Helical minibinder design against a bacterial cupin domain

A glutamate on a loop, next to a proline, was the most distinctive residue of the site on this target, a bacterial cupin type-2 domain-containing protein. The binder was a helical miniprotein of 90 residues. All structures and binding outcomes here were computed, and none was measured.

Target sequence: MPNILRATDRPTDAPRTIKFEGGHYGADVSFFAVVSDPGKRVGLHVHPYTEIWMVQEGMVRFRAGEEIVEAEPGDIMIVEPETAHGFENIGDGVLKMMCIHDAPGITQTFLDPDDA

Starting binder sequence: GYRERRAIAREIVRLIKRLPPERREEAIRAIARRLFAEDSEEAFLLLRSIVVVALQVHRGDPAFFDVLRKLYFEVERRRPEFRAREARRR

This is the structural model for those sequences.
């Protein structure tokens, strides 16, 4: 029987965004499954590993280094280590995306102290 | 590569942490001046790695963290300018 983390087992007051650190299960990757309301944003931060973003629903404005890119469902964005990046939900509905971290644990350093 | 550069950055940050807190800003700025003067891709990347490691280690020191944050953006501003100069020389 595989390890199964059932959505129905999460507390009703749990954050909508899921944080998964694969190291707890012998995996070498981690992720955020992001759920973000219109107009919400995450400020610039860095990781010591590659991060991969895949937009599943909605529309996002993504900043990485000097680049500002708008992305929509199906788009994949790759962020190299030590590159400052962040995002904003620019759609009129919920934003859902997978943010995959190439490490067994999530390490984030926010460059704006108010965004932690 | 990145792994080796990160290892060097971690050692440099460890040495900076041994300094009294009041000496750390001067130390990182001296290192930054040297690496900016090298004006090379490797030097910019090493300095960025040093700053990123230091940001994590010193996240509990707001004054020094702010110095490091500003330095991060200074490195990232200078890298495109350096690359543009190298492209023109080719």
């Amino acid at each position: 029987m595989p390890n199964i983390l059932r959505a129905t087992d999460r507390p009703t007051d749990a954050p909508r965004t899921i944080k998964f650190e694969g190291g707890h299960y012998g995996a070498d990757v981690s992720f955020f499954a992001v759920v973000s309301d219109p107009g919400k944003r995450v400020g610039l931060h860095v990781h010591p590993y590659t991060e991969i973003w895949m937009v599943q629903e909605g529309m996002v404005r993504f900043r990485a280094g000097e680049e500002i890119v708008e992305a929509e469902p199906g788009d994949i964005m790759i962020v190299e280590p030590e590159t400052a990046h962040g995002f904003e939900n620019i759609g009129d509905g919920v934003l859902k995306m997978m943010c995959i971290h190439d490490a067994p644990g999530i390490t984030q350093t926010f460059l704006d102290p108010d965004d932690a | 590569g990145y792994r080796e550069r990160r290892a060097i950055a971690r050692e440099i940050v460890r040495l900076i942490k041994r300094l009294p807190p009041e000496r750390r800003e001067e130390a990182i700025r001296a290192i930054a001046r040297r690496l900016f003067a090298e004006d090379s891709e490797e030097a910019f990347l090493l300095l960025r790695s040093i700053v990123v490691v230091a940001l994590q280690v010193h996240r509990g020191d707001p004054a020094f963290f702010d110095v490091l944050r500003k330095l991060y953006f200074e490195v990232e501003r200078r890298r495109p300018e350096f690359r543009a100069r190298e492209a023109r020389r080719r």

In the starting model, that glutamate, the target's Glu82, was surrounded by the binder's Tyr2 from helix 1 and Arg48, Ser49 and Val52 from helix 3. Helix 4 laid Phe65, Arg69, Tyr72 and Phe73 across a mostly nonpolar surface made of the target's Leu44, Val46, Ala84, Thr109 and Leu111. All mutations were in the binder. Each design was built from the running best and compared with it.

The first design changed glutamate 76 to leucine in helix 4, where the glutamate had only grazed the target's Glu66. The variant's predicted affinity decreased, and the mutation was dropped. Leu76 rested against the target's Gly65, the binder's Phe65 shifted from Thr109 to Leu111 and Pro113, and its Arg48 gained a hydrogen bond to the backbone of Pro81. These contacts did not explain the loss.

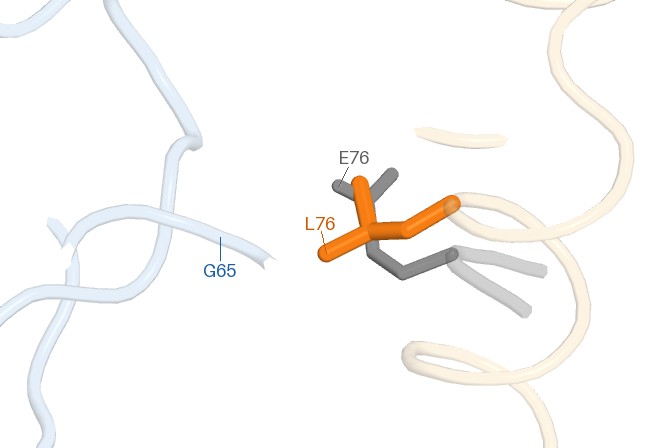
Glutamate 76 to leucine beside the target's Gly65, with the old side chain in gray, the new one in orange and the target in blue. Dashes in these pictures mark polar contacts in a single prediction; the description keeps to bonds found in a majority of the models.

Arginine 48 to histidine replaced a helix 3 side chain that lay against the target's Glu82 and formed a salt bridge with it. Binding was evaluated computationally, and the mutation hurt it badly. The binder could no longer be placed reliably on the target. Histidine is shorter and mostly uncharged at neutral pH, so it probably could not maintain the salt bridge.

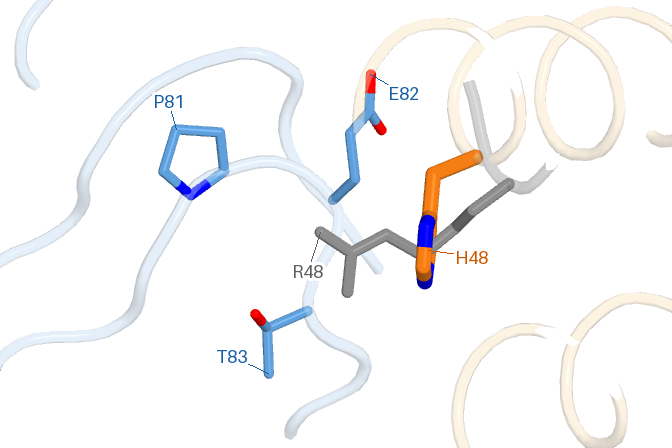
Arginine 48 to histidine near the target's Pro81, Glu82 and Thr83.

Arginine 69 to isoleucine altered a helix 4 residue that leaned on the target's Leu111. This variant was predicted to bind worse and was set aside. Ile69 still met Leu111, while the binder's Phe82 reached the target's Glu66 and its Arg89 paired with the target's Glu67. The contacts gave no clear cause, but a more hydrophobic side chain beside Leu111 was evidently no automatic gain.

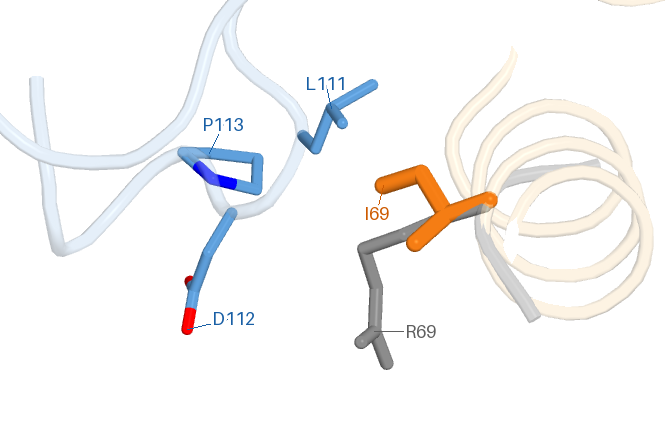
Arginine 69 to isoleucine beside the target's Leu111, Asp112 and Pro113.

The next design combined arginine 6 to asparagine, leucine 55 to serine and phenylalanine 73 to tyrosine. Arg6 had brushed the target's Pro48, Leu55 had brushed Thr109 and Leu111, and Phe73 had sat against Leu44 and Leu111. Predicted affinity fell sharply, and no dependable model of the complex emerged. A hydroxyl between the target's leucines may have been costly, as may a polar residue at position 55, but the effects could not be separated.

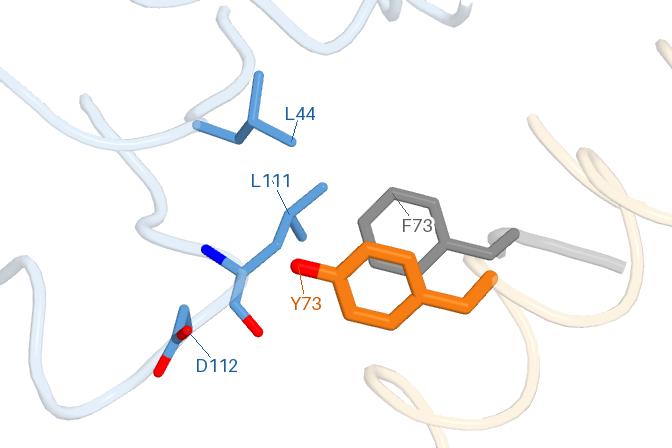
Phenylalanine 73 to tyrosine near the target's Leu44, Leu111 and Asp112.

Arginine 6 to phenylalanine came with leucine 45 to histidine and glutamate 76 to asparagine. The original residues had made only glancing contact with the target's Pro48, Glu82 and Glu66, respectively. In the computed comparison the set hurt binding, so it was not kept. Phe6 settled against Pro48, His45 stayed marginal and Asn76 made no lasting contact. The binder's Tyr2 gave up its hydrogen bond to the Pro48 backbone and its packing against Glu82, turning toward the target's Tyr49 and Asp102, and the binder's Arg3 also paired with Asp102. Its Phe73 lost Leu44. The new contacts apparently did not repay the lost ones.

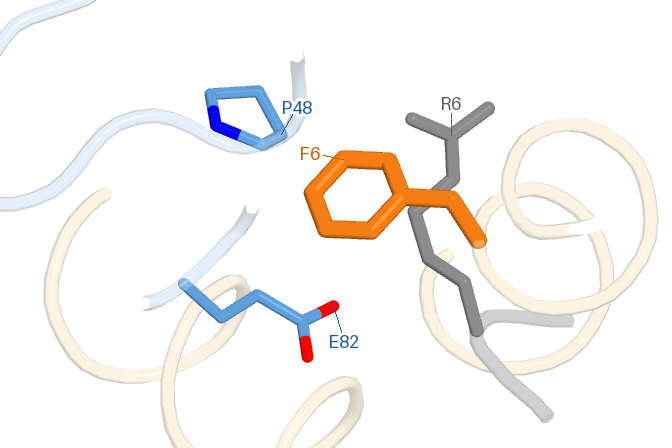
Arginine 6 to phenylalanine beside the target's Pro48 and Glu82.

Tyrosine 72 to arginine replaced a helix 4 ring that contacted the target's Val46, Ala84 and Leu111 and hydrogen bonded to the backbone of Glu82 and Ala84. The variant was expected to bind far worse, and its position on the target was uncertain. Tyrosine offers a flat nonpolar face with a hydroxyl at its tip, a combination that a flexible, charged arginine probably could not imitate.

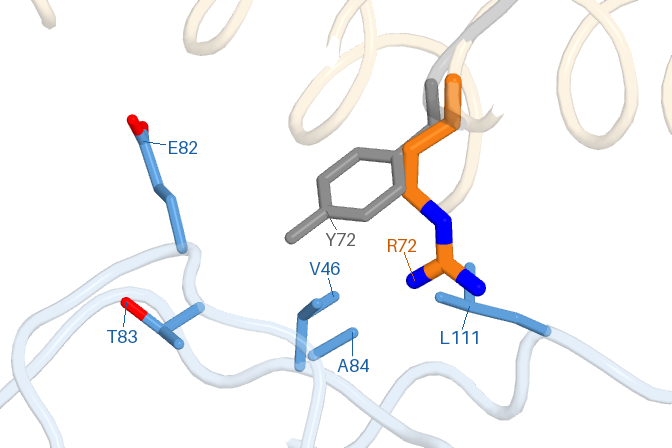
Tyrosine 72 to arginine, laid onto the earlier design's pose, among the target's Val46, Glu82, Thr83, Ala84 and Leu111.

Glutamine 56 to arginine changed a helix 3 residue that had lightly touched the target's Thr107 and Thr109. Predicted affinity increased, and this design became the running best. Arg56 made firmer contact with Thr107. Its longer side chain likely spanned the gap to this loop more easily, and no salt bridge was involved.

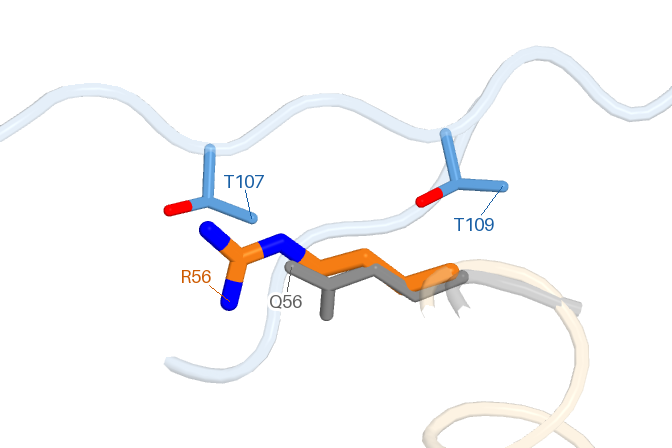
Glutamine 56 to arginine near the target's Thr107 and Thr109.

Tyrosine 2 to leucine, leucine 15 to arginine and proline 80 to alanine were then made together. Tyr2 had contacted the target's Pro48, Pro81 and Glu82 and hydrogen bonded to the Pro48 backbone. Leu15, also in helix 1, had no regular partner on the target, and Pro80 in helix 4 had rested on Glu66. The combination helped predicted binding, and all three mutations were carried forward. Leu2 kept only Pro81, Arg15 stayed out of the interface and Ala80 just reached Glu66, while the binder's Arg56 gained a hydrogen bond to the backbone of the target's Gln108. Alanine suits a helix better than proline, and a smaller residue at position 2 may have left room for its neighbours, but no single mutation could be credited.

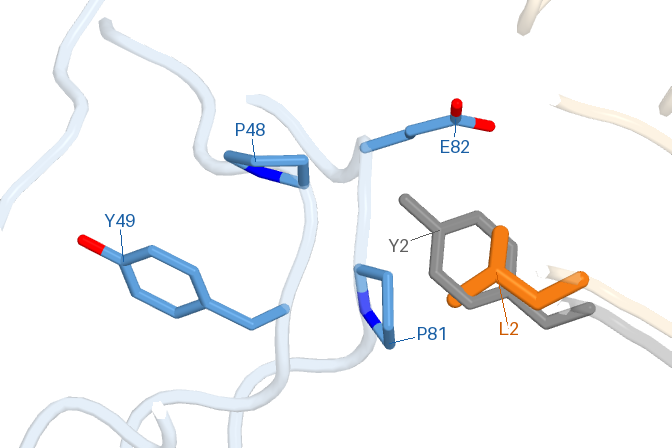
Tyrosine 2 to leucine near the target's Pro48, Tyr49, Pro81 and Glu82.

Another design joined serine 49 to aspartate, tyrosine 72 to leucine and phenylalanine 73 to glutamate. Ser49 had hydrogen bonded to the target's Glu82, and the aromatic pair had covered Leu44, Val46, Ala84 and Leu111, with Tyr72 also bonding to the target's backbone. This variant was predicted to bind much worse and had no well-defined placement. It put an acid beside an acid, removed the tyrosine hydroxyl and brought charge to a nonpolar patch, any of which could have contributed.

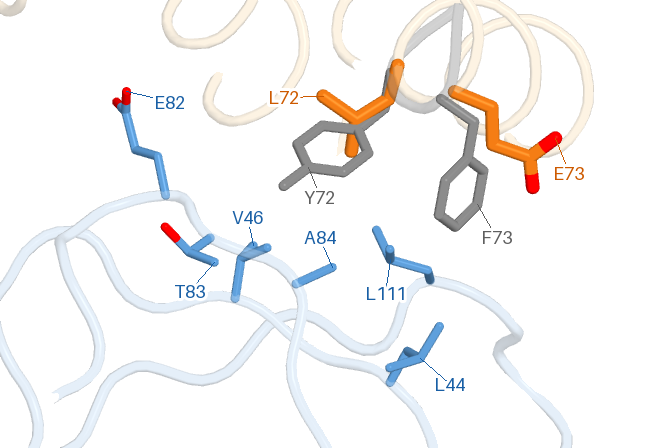
Tyrosine 72 to leucine and phenylalanine 73 to glutamate, laid onto the earlier design's pose, near the target's Leu44, Val46, Glu82, Ala84 and Leu111.

Arginine 48 to alanine and serine 49 to alanine were combined with alanine 80 to leucine. The arginine and serine had held the target's Glu82 by a salt bridge and a hydrogen bond, while Ala80 had skimmed Glu66. Modelled affinity dropped steeply, and the complex could not be predicted with confidence. Stripping polar partners from Glu82 was the likeliest cause, although Leu80 was not tested alone.

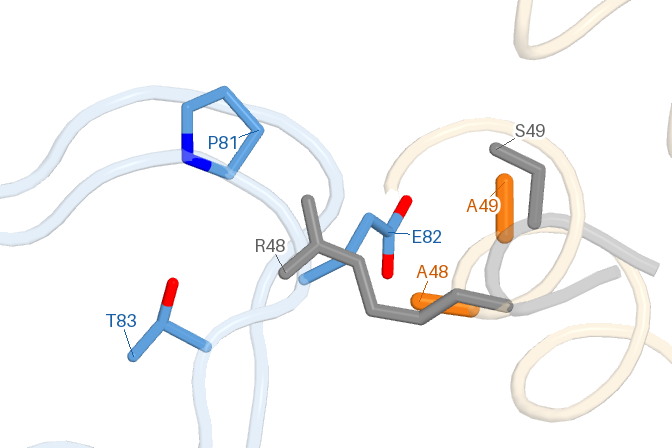
Arginine 48 to alanine and serine 49 to alanine beside the target's Pro81, Glu82 and Thr83.

Arginine 6 to glycine removed a helix 1 side chain that, in the current running best, lay against the target's Pro48 and Glu82 and formed a salt bridge with the latter. The mutation hurt computed binding and was discarded. Gly6 had no consistent contact with the target, and the binder's Arg56 lost its bond to Gln108. Glycine offered nothing to Pro48 or Glu82 and may also have loosened the helix.

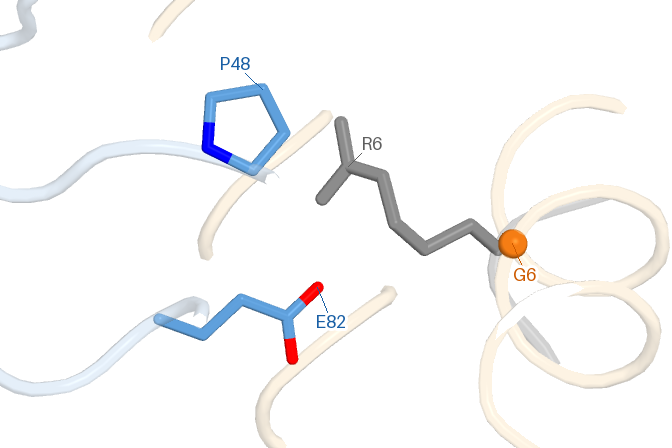
Arginine 6 to glycine near the target's Pro48 and Glu82.

Arginine 6 to glutamine replaced the same side chain, with its Pro48 contact and Glu82 salt bridge. This variant was predicted to bind better and became the running best. Gln6 hydrogen bonded to both the backbone of the target's Pro48 and to Glu82. The amide seemed well sized to link them, so a positive charge was not required here. The bond from the binder's Arg56 to Gln108 disappeared again, which suggested that it was dispensable.

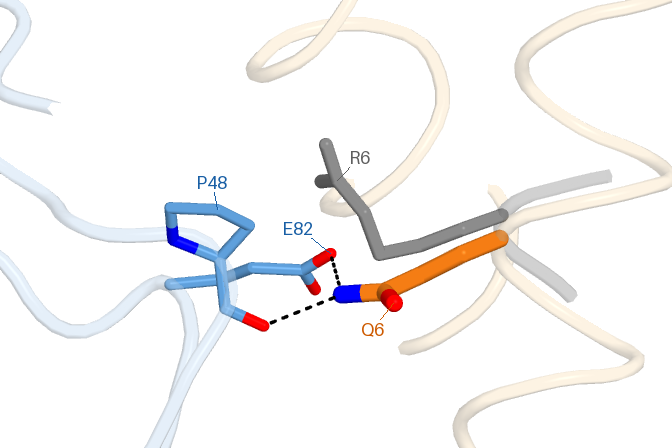
Arginine 6 to glutamine beside the target's Pro48 and Glu82.

Tyrosine 72 to alanine removed the ring that met the target's Val46, Ala84 and Leu111, along with its hydrogen bonds to the backbone of Glu82 and Ala84. Predicted affinity decreased greatly. Ala72 no longer engaged the target, and the binder's Arg48 lost its salt bridge to Glu82. The tyrosine therefore probably helped position helix 3 as well as supplying contacts of its own.

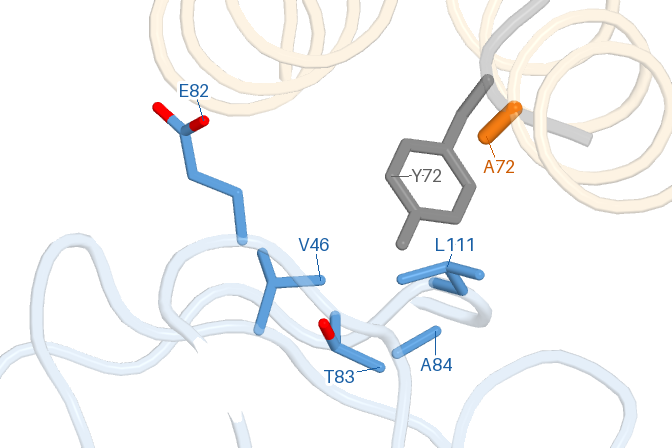
Tyrosine 72 to alanine among the target's Val46, Glu82, Thr83, Ala84 and Leu111.

Leucine 45 to lysine, leucine 55 to isoleucine and arginine 69 to serine made up the next design. Leu45 had been at the fringe of the target's Glu82, Leu55 at the fringe of Thr109 and Leu111, and Arg69 against Leu111. Together the mutations hurt predicted binding, and none was kept. Lys45 formed no salt bridge with Glu82, Ile55 contacted Thr109, and Ser69 hydrogen bonded to the Leu111 backbone. The binder's Arg48 lost a hydrogen bond that it had been making to the backbone of the target's Pro81. That loss or the shortening at position 69 may have outweighed the gains.

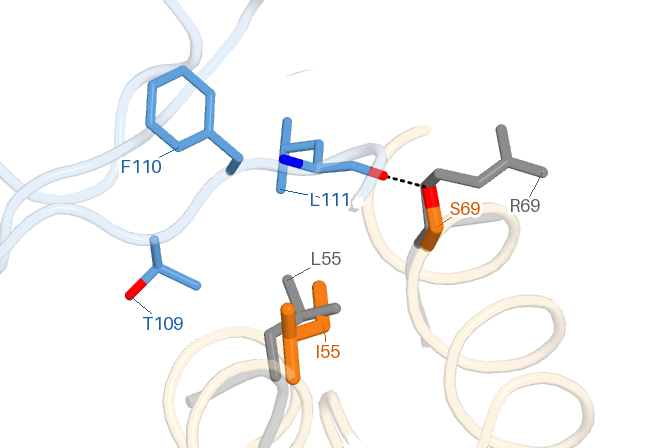
Leucine 55 to isoleucine and arginine 69 to serine near the target's Thr109, Phe110 and Leu111.

Arginine 48 to phenylalanine exchanged the side chain that bonded to the target's Pro81 backbone and paired with Glu82. The variant was expected to bind worse and was dropped. Phe48 made only faint contact with Glu82, and the binder's Glu76 moved against the target's Gly65. As with histidine, a ring apparently could not stand in for arginine's reach and charge, though the contacts did not show why this loss was milder.

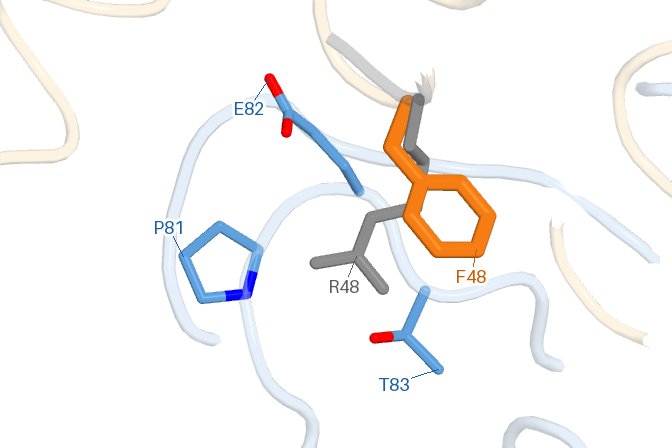
Arginine 48 to phenylalanine beside the target's Pro81, Glu82 and Thr83.

Glutamine 6 to leucine was paired with valine 52 to isoleucine and phenylalanine 73 to arginine. Gln6 had bonded to the target's Pro48 and Glu82, Val52 had sat against Val46 and Glu82, and Phe73 against Leu44 and Leu111. Computed affinity decreased by a wide margin. Ile52 preserved the valine's contacts, but Leu6 lost the hydrogen bonds and Arg73 came away from the target, while the binder's Phe65 picked up the target's Asp112. The changes at positions 6 and 73 were the likelier causes, though neither was isolated.

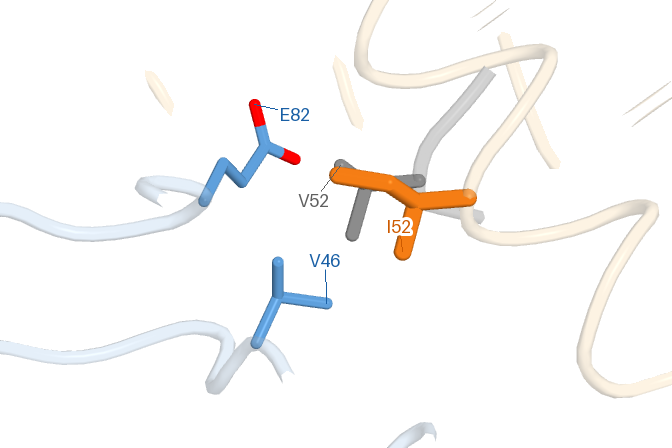
Valine 52 to isoleucine against the target's Val46 and Glu82.

Serine 49 to aspartate, made alone, replaced the hydroxyl that hydrogen bonded to the target's Glu82. It hurt predicted binding severely. Asp49 placed its negative charge close to the glutamate, and the binder's Gln6 and Arg48 lost their hydrogen bond and salt bridge to it. The binder's Arg56 paired with Glu82 instead and engaged Thr109, without making up the loss. Repulsion had probably disrupted the whole polar cluster.

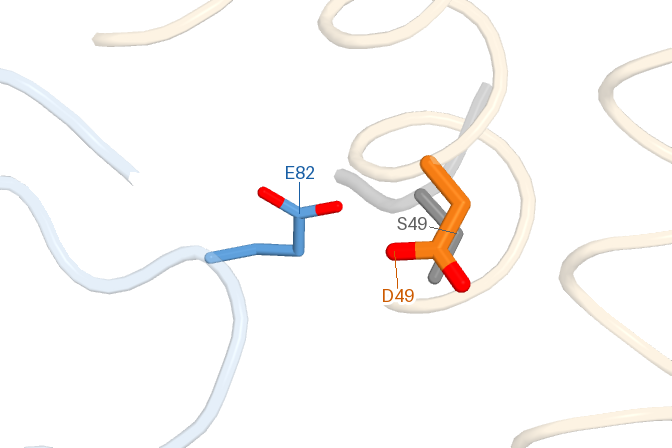
Serine 49 to aspartate beside the target's Glu82.

Glutamine 6 to glutamate changed the amide that bonded to the target's Pro48 backbone and Glu82 into a carboxylate. This variant was predicted to bind worse and was not kept. Glu6 lost those bonds and only grazed Pro48. The two side chains are nearly the same shape, so the likely causes were the missing hydrogen bond donor and the negative charge near Glu82.

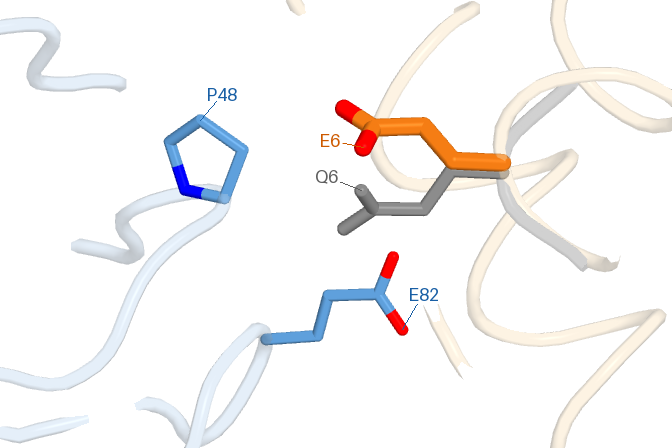
Glutamine 6 to glutamate near the target's Pro48 and Glu82.

The best design overall carried tyrosine 2 to leucine, arginine 6 to glutamine, leucine 15 to arginine, glutamine 56 to arginine and proline 80 to alanine. It was predicted to bind far better than the starting design, and its interface was modelled with confidence.

Final binder sequence: GLRERQAIAREIVRRIKRLPPERREEAIRAIARRLFAEDSEEAFLLLRSIVVVALRVHRGDPAFFDVLRKLYFEVERRRAEFRAREARRR

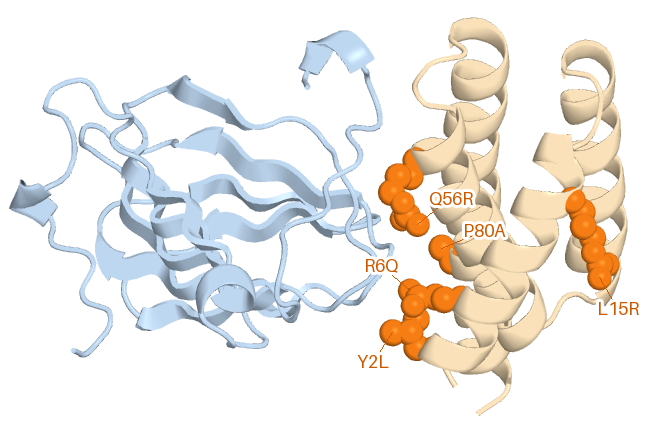
The whole final complex, with the target in pale blue, the binder in pale orange and the side chains that differ from the start as orange spheres.

The predictions favored a binder that surrounded the target's Glu82 with hydrogen bond donors: arginine at position 48 for the salt bridge and the Pro81 backbone, serine at 49, and glutamine at 6 to link Glu82 with the Pro48 backbone. They also favored tyrosine at 72, with its ring against the target's Val46, Ala84 and Leu111 and its hydroxyl toward the backbone. Nonpolar residues completed the interface, with the binder's Val52 on Val46, Phe73 on Leu44 and Leu111, Phe65 on Leu111 and Pro113, and Leu2 on Pro81, although none of these positions was varied alone. At the edges, arginine was preferred at 56 and 69, and glutamate over leucine at 76. The predictions went against acids at 6 or 49, glycine at 6, rings at 48 and every replacement tried for Tyr72. Designs with a more polar residue at 73 also fared badly, though always in the company of other mutations.